Interviewer: The starting design is an 82-residue minibinder against a glyoxalase family protein from Bacteroidota.

The target: MQIKTLTPNLMVNNVAETIMYYNSILGFELVQTVPETPPYDWAMVSTDGLALMFQSVDSMKTEFKPLEQQATGGGLSFYLRVEGVEDLYEKLKGKVTVVNDLKESFYGMTEFSIQDLNGFVLTFAENLNPSVATESSKETEQN

The starting binder: SPTPAEAEARRRLIEIGMDQIDDWLKEQSRKRGAKTSAEAVRRLNPRDRRMFEGLISLLEELGSQNGLSESVADFVDRVRHQ

Here is the predicted structure of the unmutated complex.
Amino acid sequence: MQIKTLTPNLMVNNVAETIMYYNSILGFELVQTVPETPPYDWAMVSTDGLALMFQSVDSMKTEFKPLEQQATGGGLSFYLRVEGVEDLYEKLKGKVTVVNDLKESFYGMTEFSIQDLNGFVLTFAENLNPSVATESSKETEQN
Amino acid sequence: SPTPAEAEARRRLIEIGMDQIDDWLKEQSRKRGAKTSAEAVRRLNPRDRRMFEGLISLLEELGSQNGLSESVADFVDRVRHQ
Repeated sequence: MQIKTLTPNLMVNNVAETIMYYNSILGFELVQTVPETPPYDWAMVSTDGLALMFQSVDSMKTEFKPLEQQATGGGLSFYLRVEGVEDLYEKLKGKVTVVNDLKESFYGMTEFSIQDLNGFVLTFAENLNPSVATESSKETEQN
Repeated sequence: SPTPAEAEARRRLIEIGMDQIDDWLKEQSRKRGAKTSAEAVRRLNPRDRRMFEGLISLLEELGSQNGLSESVADFVDRVRHQ
């Protein structure tokens, strides 16, 4: 067996609003909806090599009984490696709910976190100190 | 029914969405040599046209749900005809 891809399917309160948020604020492109006209049960959005799916609460809970008691936005978060994290932070600040301001983490990433309109936490991170990571890898291999 | 804060956030999202479509059309205009939004829309390739029409449909649905039908209709008329 070989796993080919992974596409997260997010349970959302309103598919149309979520598409608009991810397109207009985060720059994802709309790929497909079901049905083709509103109201939508499901949608796919993408950006260079990454896709997300959104499914309405009613549709998703009908399809998956274990999710019947699940609130949107809980139980996981997304860690997104990006280029230009500082510019992204300045662009998004004031447009989104920031839950962690831009900072350098203890593991050497420059990152910030937001909470989307459905409660999902997304962290945007960039390695601005690659020589530190390279040196740590060398030390591990030598030992 | 939504709270006043929720209603305002939804209306703000719709306005941001319209601005982002405008900005995207300006970029398409530059790439394709169009002088107006309407010309840029007419010159979209099939993939970008599907995305544009999908986003317009979203705006129309969200506008209808949030008391912004006239604002969205005015925006759509502007980008298609001006």

How does it sit?

Designer: Mainly on two helices. From helix 1, Leu13 lies against target Glu17, Met20 and Tyr21, and Arg10 forms a salt bridge with that glutamate. Helix 3 lays several leucines along the same target helix and also reaches a neighboring strand and loop. These structures, and all the binding effects we discuss, are computed estimates that no experiment has tested.

Interviewer: The first step is Leu55Tyr in helix 3, where the leucine rests on target Asn23. Does the binder attach better?

Designer: No, it is predicted to attach less well. The variant has no reliable modeled placement, so I can only suspect that the ring is too bulky. Leu55 stays.

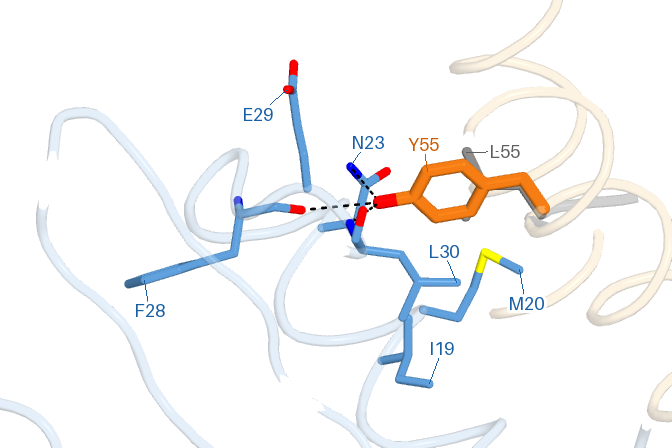
Leu55Tyr near target Met20, Asn23 and Leu30, with the old side chain gray, the new one orange and target residues blue. Only one of the repeated predictions is pictured each time, with dashes for its possible hydrogen bonds; some don't hold up in repeat predictions, and the text doesn't count them.

Interviewer: Binder Leu62 covers target Ala16, Glu17 and Met20. True or false: Leu62His costs some binding.

Designer: True, predicted binding falls, and the starting design remains the current lead. Where histidine would sit is uncertain, but a polar ring is probably a poor partner for alanine and methionine.

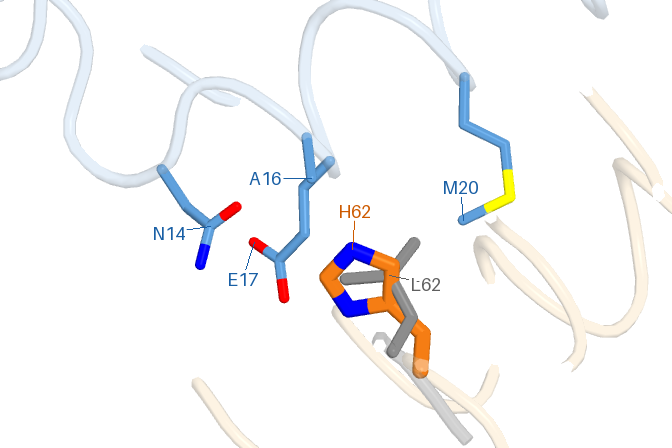
Leu62His beside target Ala16, Glu17 and Met20.

Interviewer: Next door, binder Glu61 touches Pro38 in a target loop. What is the impact of Glu61Tyr?

Designer: Predicted binding strength increases, making this the current lead. Tyrosine keeps target Pro38 and adds Pro39 and Ala16. Aromatic rings often stack well against prolines, which may explain the gain.

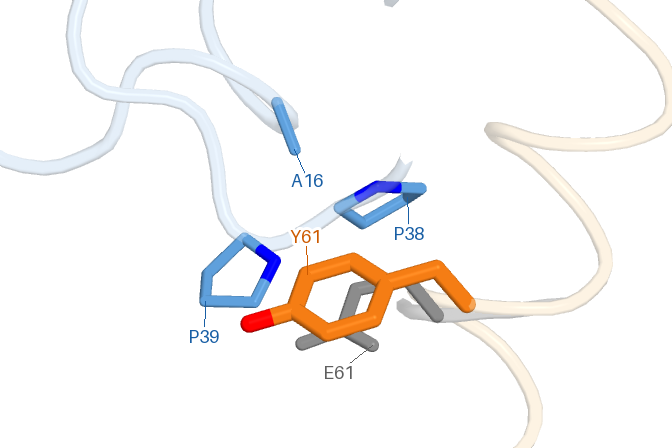
Glu61Tyr with target Ala16, Pro38 and Pro39.

Interviewer: Leu59, also in helix 3, leans on target Met20. Is attachment better after Leu59Arg?

Designer: No, it is expected to be weaker, so leucine stays. No dependable arrangement emerges, though putting a charge against a nonpolar methionine is plausibly unfavorable.

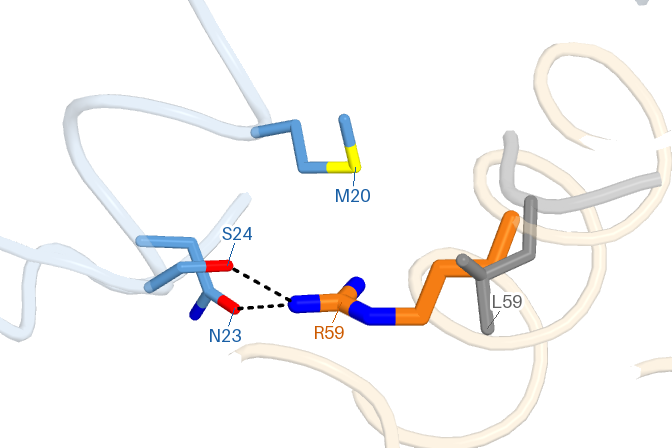
Leu59Arg near target Met20, Asn23 and Ser24.

Interviewer: Tyr61Ile replaces the binder ring that meets target Ala16, Pro38 and Pro39. Is it true that binding suffers?

Designer: True, and the predicted loss is large, so Tyr61 is kept. The isoleucine cannot be placed with confidence. Being nonpolar seems insufficient here; the ring's reach and flat face probably matter.

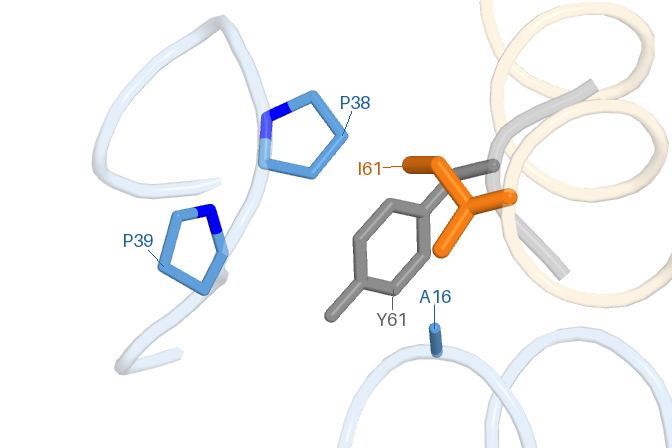
Tyr61Ile with target Ala16, Pro38 and Pro39.

Interviewer: In helix 1, Gly17 just grazes target Met20 and Ser24. What does Gly17Leu do to binding strength?

Designer: It decreases sharply in the prediction, and glycine stays. There is no trustworthy bound structure to inspect, but glycine may let the helices approach so closely that a leucine has no room.

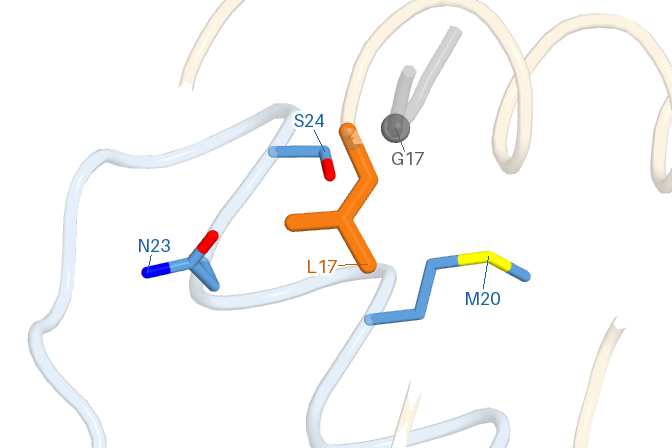
Gly17Leu near target Met20, Asn23 and Ser24.

Interviewer: Asp48 in helix 3 has no lasting contact with the target. Does Asp48Asn improve attachment?

Designer: No, it is predicted to attach about as before. Asparagine finds no regular partner either, suggesting that this charge matters little. The current lead keeps Asp48.

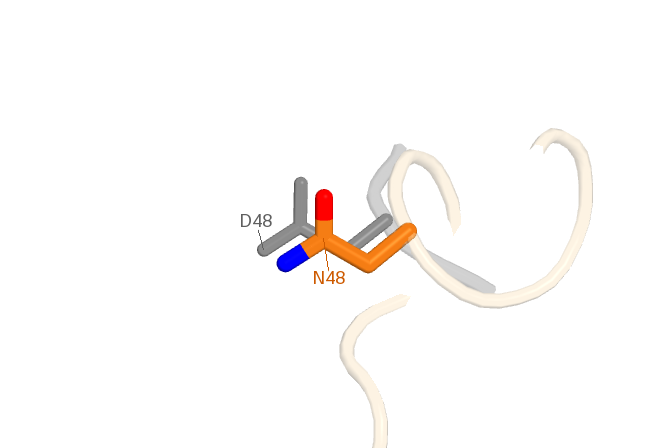
Asp48Asn, with no target residue close enough to show.

Interviewer: Binder Arg47 forms a salt bridge with Glu29 on the target strand. True or false: Arg47Asn costs binding.

Designer: False; computed binding is retained. The bridge disappears and nothing steady replaces it. Salt bridges exposed to water often contribute little, which could apply here. With no gain, Arg47 stays.

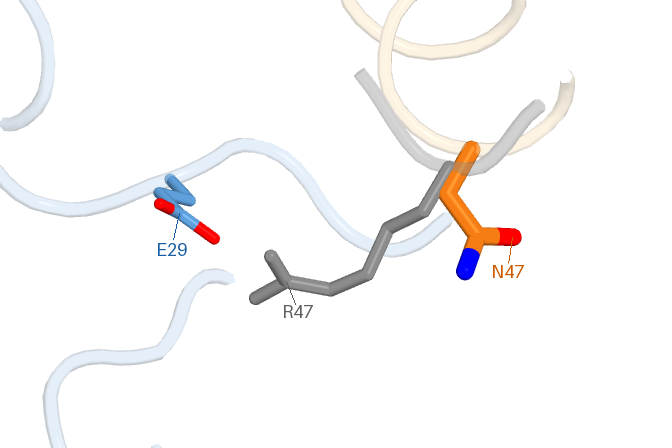
Arg47Asn beside target Glu29.

Interviewer: Leu58 in helix 3 sits among target Ala16, Ile19, Met20 and Tyr40. Identify the impact of Leu58Val.

Designer: Predicted binding strength increases greatly, and Val58 joins Tyr61 in the current lead. Valine keeps the same neighbors, and a backbone hydrogen bond with target Tyr40 appears. The shorter side chain may let the helix settle closer while still covering this nonpolar patch.

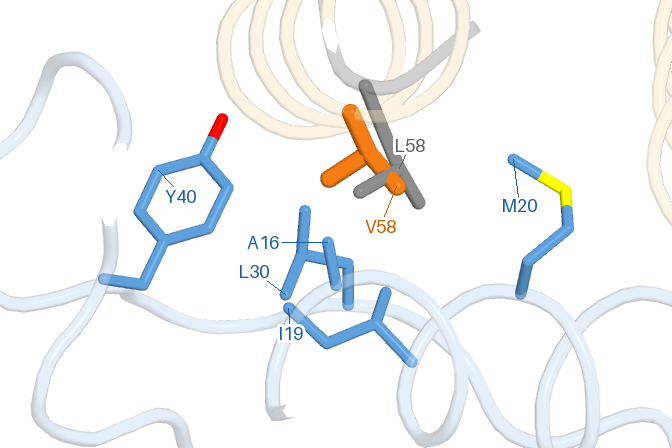
Leu58Val among target Ala16, Ile19, Met20 and Tyr40.

Interviewer: Leu59His returns to the binder leucine on target Met20. Does that attach better?

Designer: No, modeled attachment weakens, so Leu59 remains. Histidine still meets Met20, and binder Ile14 now does too, but binder Leu13 loses target Glu17 and binder Ile16 loses target Ser24. Helix 1 may be shifting. Together with the arginine result, this suggests that position 59 prefers a nonpolar side chain.

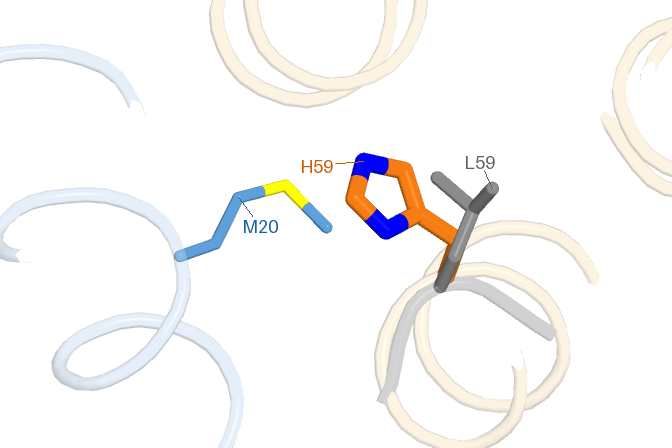
Leu59His beside target Met20.

Interviewer: In the current lead, Ile16 in helix 1 rests against target Ser24. True or false: Ile16Ala gives up some binding.

Designer: False; it gains predicted binding and is carried forward. The alanine only brushes Ser24, while binder Gln20 picks up target Asn23. Trimming a bulky group beside a small polar residue may help the rest of the helix fit.

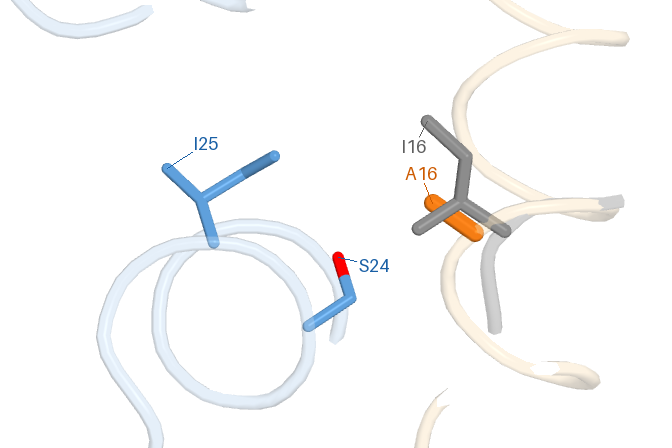
Ile16Ala near target Ser24 and Ile25.

Interviewer: Gly54 in helix 3 makes only glancing contact with target Leu30 and Tyr40. How does Gly54Gln affect binding strength?

Designer: It is essentially unaffected in the prediction. Glutamine lies against Leu30, but that contact may only repay the cost of restraining a flexible side chain. Gly54 stays.

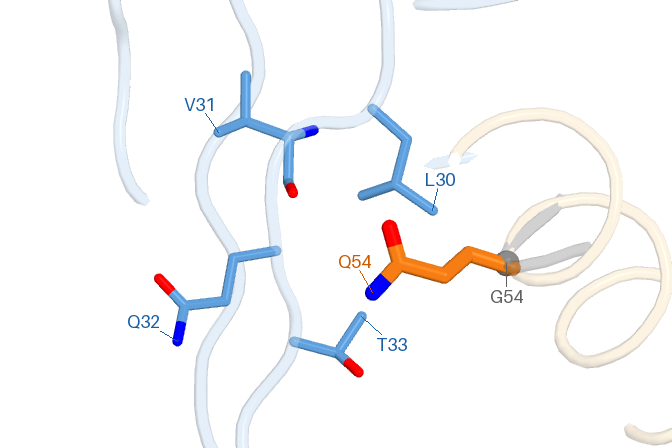
Gly54Gln near target Leu30, Val31, Gln32 and Thr33.

Interviewer: And Gly54Val, at that same glycine by target Leu30 and Tyr40? Is attachment better?

Designer: No, it is predicted to be far weaker, and glycine again stays. Valine touches Leu30, but binder Met51 loses its own contact with that residue. Since glutamine is tolerated, the likely trouble is valine's branching next to the backbone, which leaves it less able to bend away.

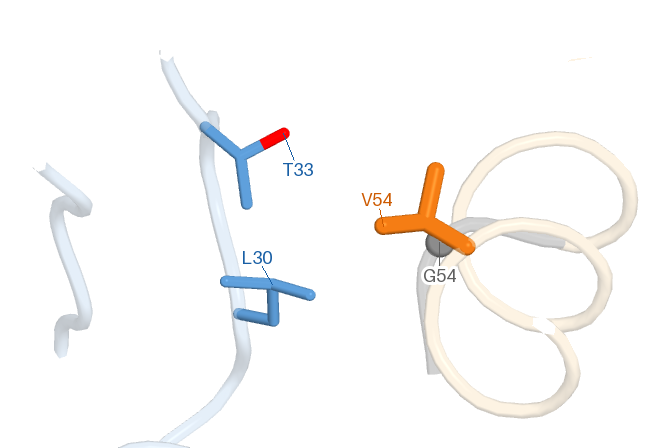
Gly54Val near target Leu30 and Thr33.

Interviewer: Asn45, in a binder loop, has no consistent target partner. Would Asn45Leu cost binding?

Designer: No, binding is expected to hold about level. Leucine also makes no stable contact, presumably because the position lies outside the interface. The replacement is not kept.

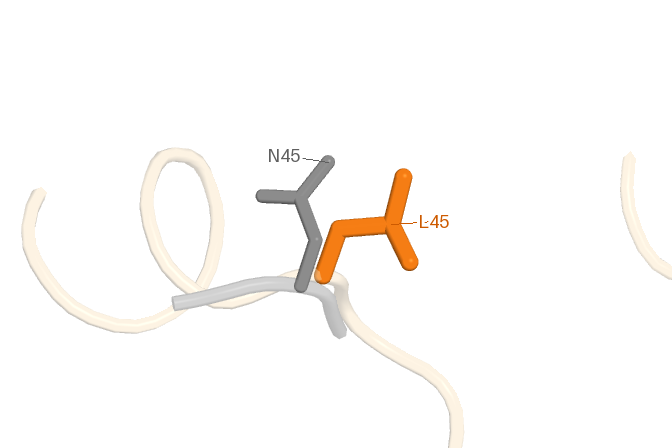
Asn45Leu, with no target residue near enough to draw.

Interviewer: Gln20 in helix 1 now touches target Asn23 and Ser24. What is the effect of Gln20Thr?

Designer: Computed binding strength is about the same. Threonine keeps Ser24 but loses Asn23, so that contact alone probably does not explain the gain from Ile16Ala. The current lead retains Gln20.

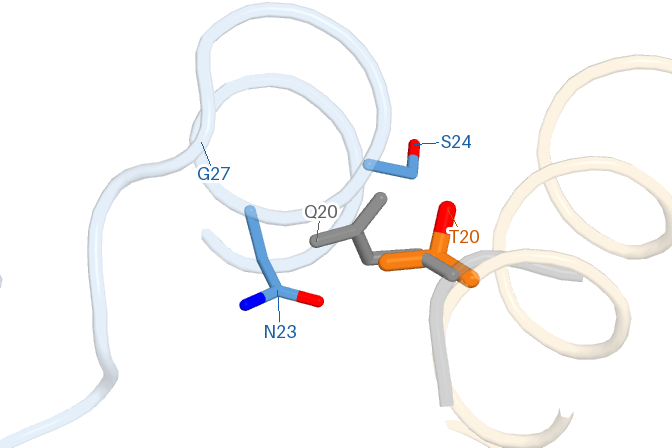
Gln20Thr near target Asn23, Ser24 and Gly27.

Interviewer: This step repeats Arg47Asn, now in a binder carrying Val58 and Ala16, with the arginine still paired to target Glu29. Does it attach better?

Designer: No, about as before in the prediction. The salt bridge is lost again, supporting the idea that it is dispensable. The current lead is unchanged.

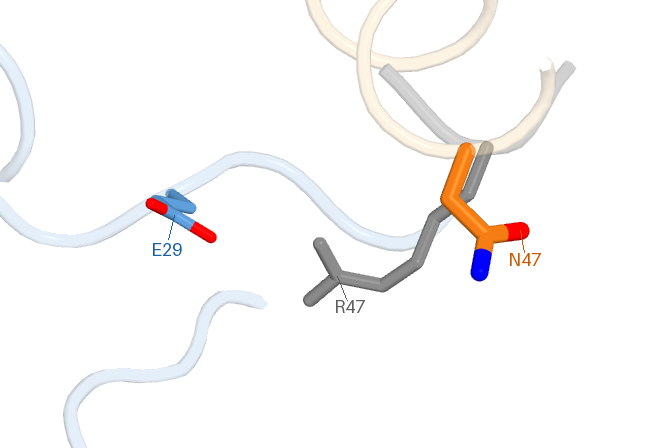
Arg47Asn with target Glu29.

Interviewer: Met51 in helix 3 lies on target Glu29 and Leu30. True or false: Met51Gln sacrifices binding.

Designer: False; predicted binding is retained. Glutamine keeps both contacts and adds a hydrogen bond to the Leu30 backbone, perhaps just offsetting the cost of taking an amide out of water. Met51 stays.

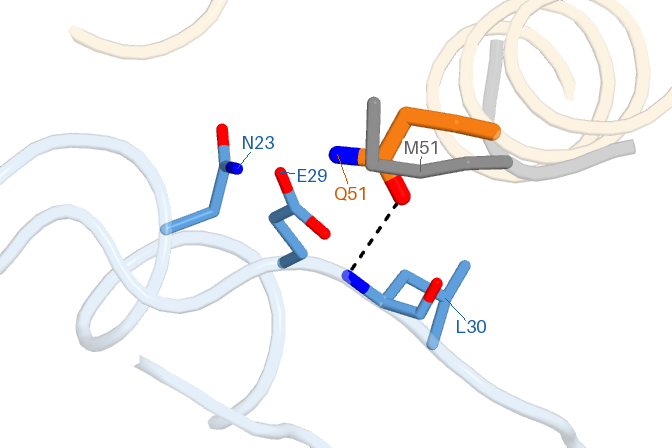
Met51Gln near target Asn23, Glu29 and Leu30.

Interviewer: Which design ranks best overall?

Designer: The one combining Glu61Tyr, Leu58Val and Ile16Ala. It is predicted to bind far better than the start, with a confidently modeled interface.

Its sequence: SPTPAEAEARRRLIEAGMDQIDDWLKEQSRKRGAKTSAEAVRRLNPRDRRMFEGLISVLEYLGSQNGLSESVADFVDRVRHQ

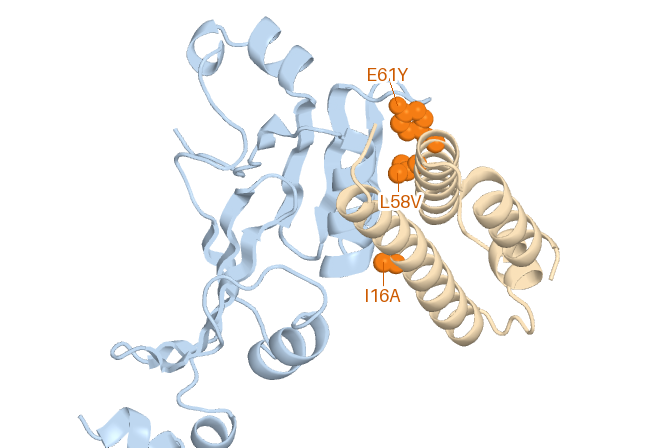
The whole final complex, with the target pale blue, the binder pale orange and the side chains from Ile16Ala, Leu58Val and Glu61Tyr as orange spheres.

Interviewer: What does this target want from a binder?

Designer: The predictions favor closely fitted nonpolar side chains around target Ala16, Ile19 and Met20, supplied by binder Leu13, Val58, Leu59 and Leu62, with valine much preferred to leucine at 58. They also favor tyrosine at 61 against target Pro38 and Pro39, leucine at 55 against target Asn23 and Leu30, and small residues at binder positions 16 and 17.

They argue against arginine or histidine at 59, histidine at 62, tyrosine at 55 and isoleucine at 61. The glycines need care: leucine at 17 and valine at 54 both bring large predicted losses, although glutamine fits at 54. Binder positions 20, 45, 47, 48 and 51 tolerate the replacements tried. On this surface, the fit of each side chain appears to matter more than simply adding a contact or keeping the salt bridge to target Glu29.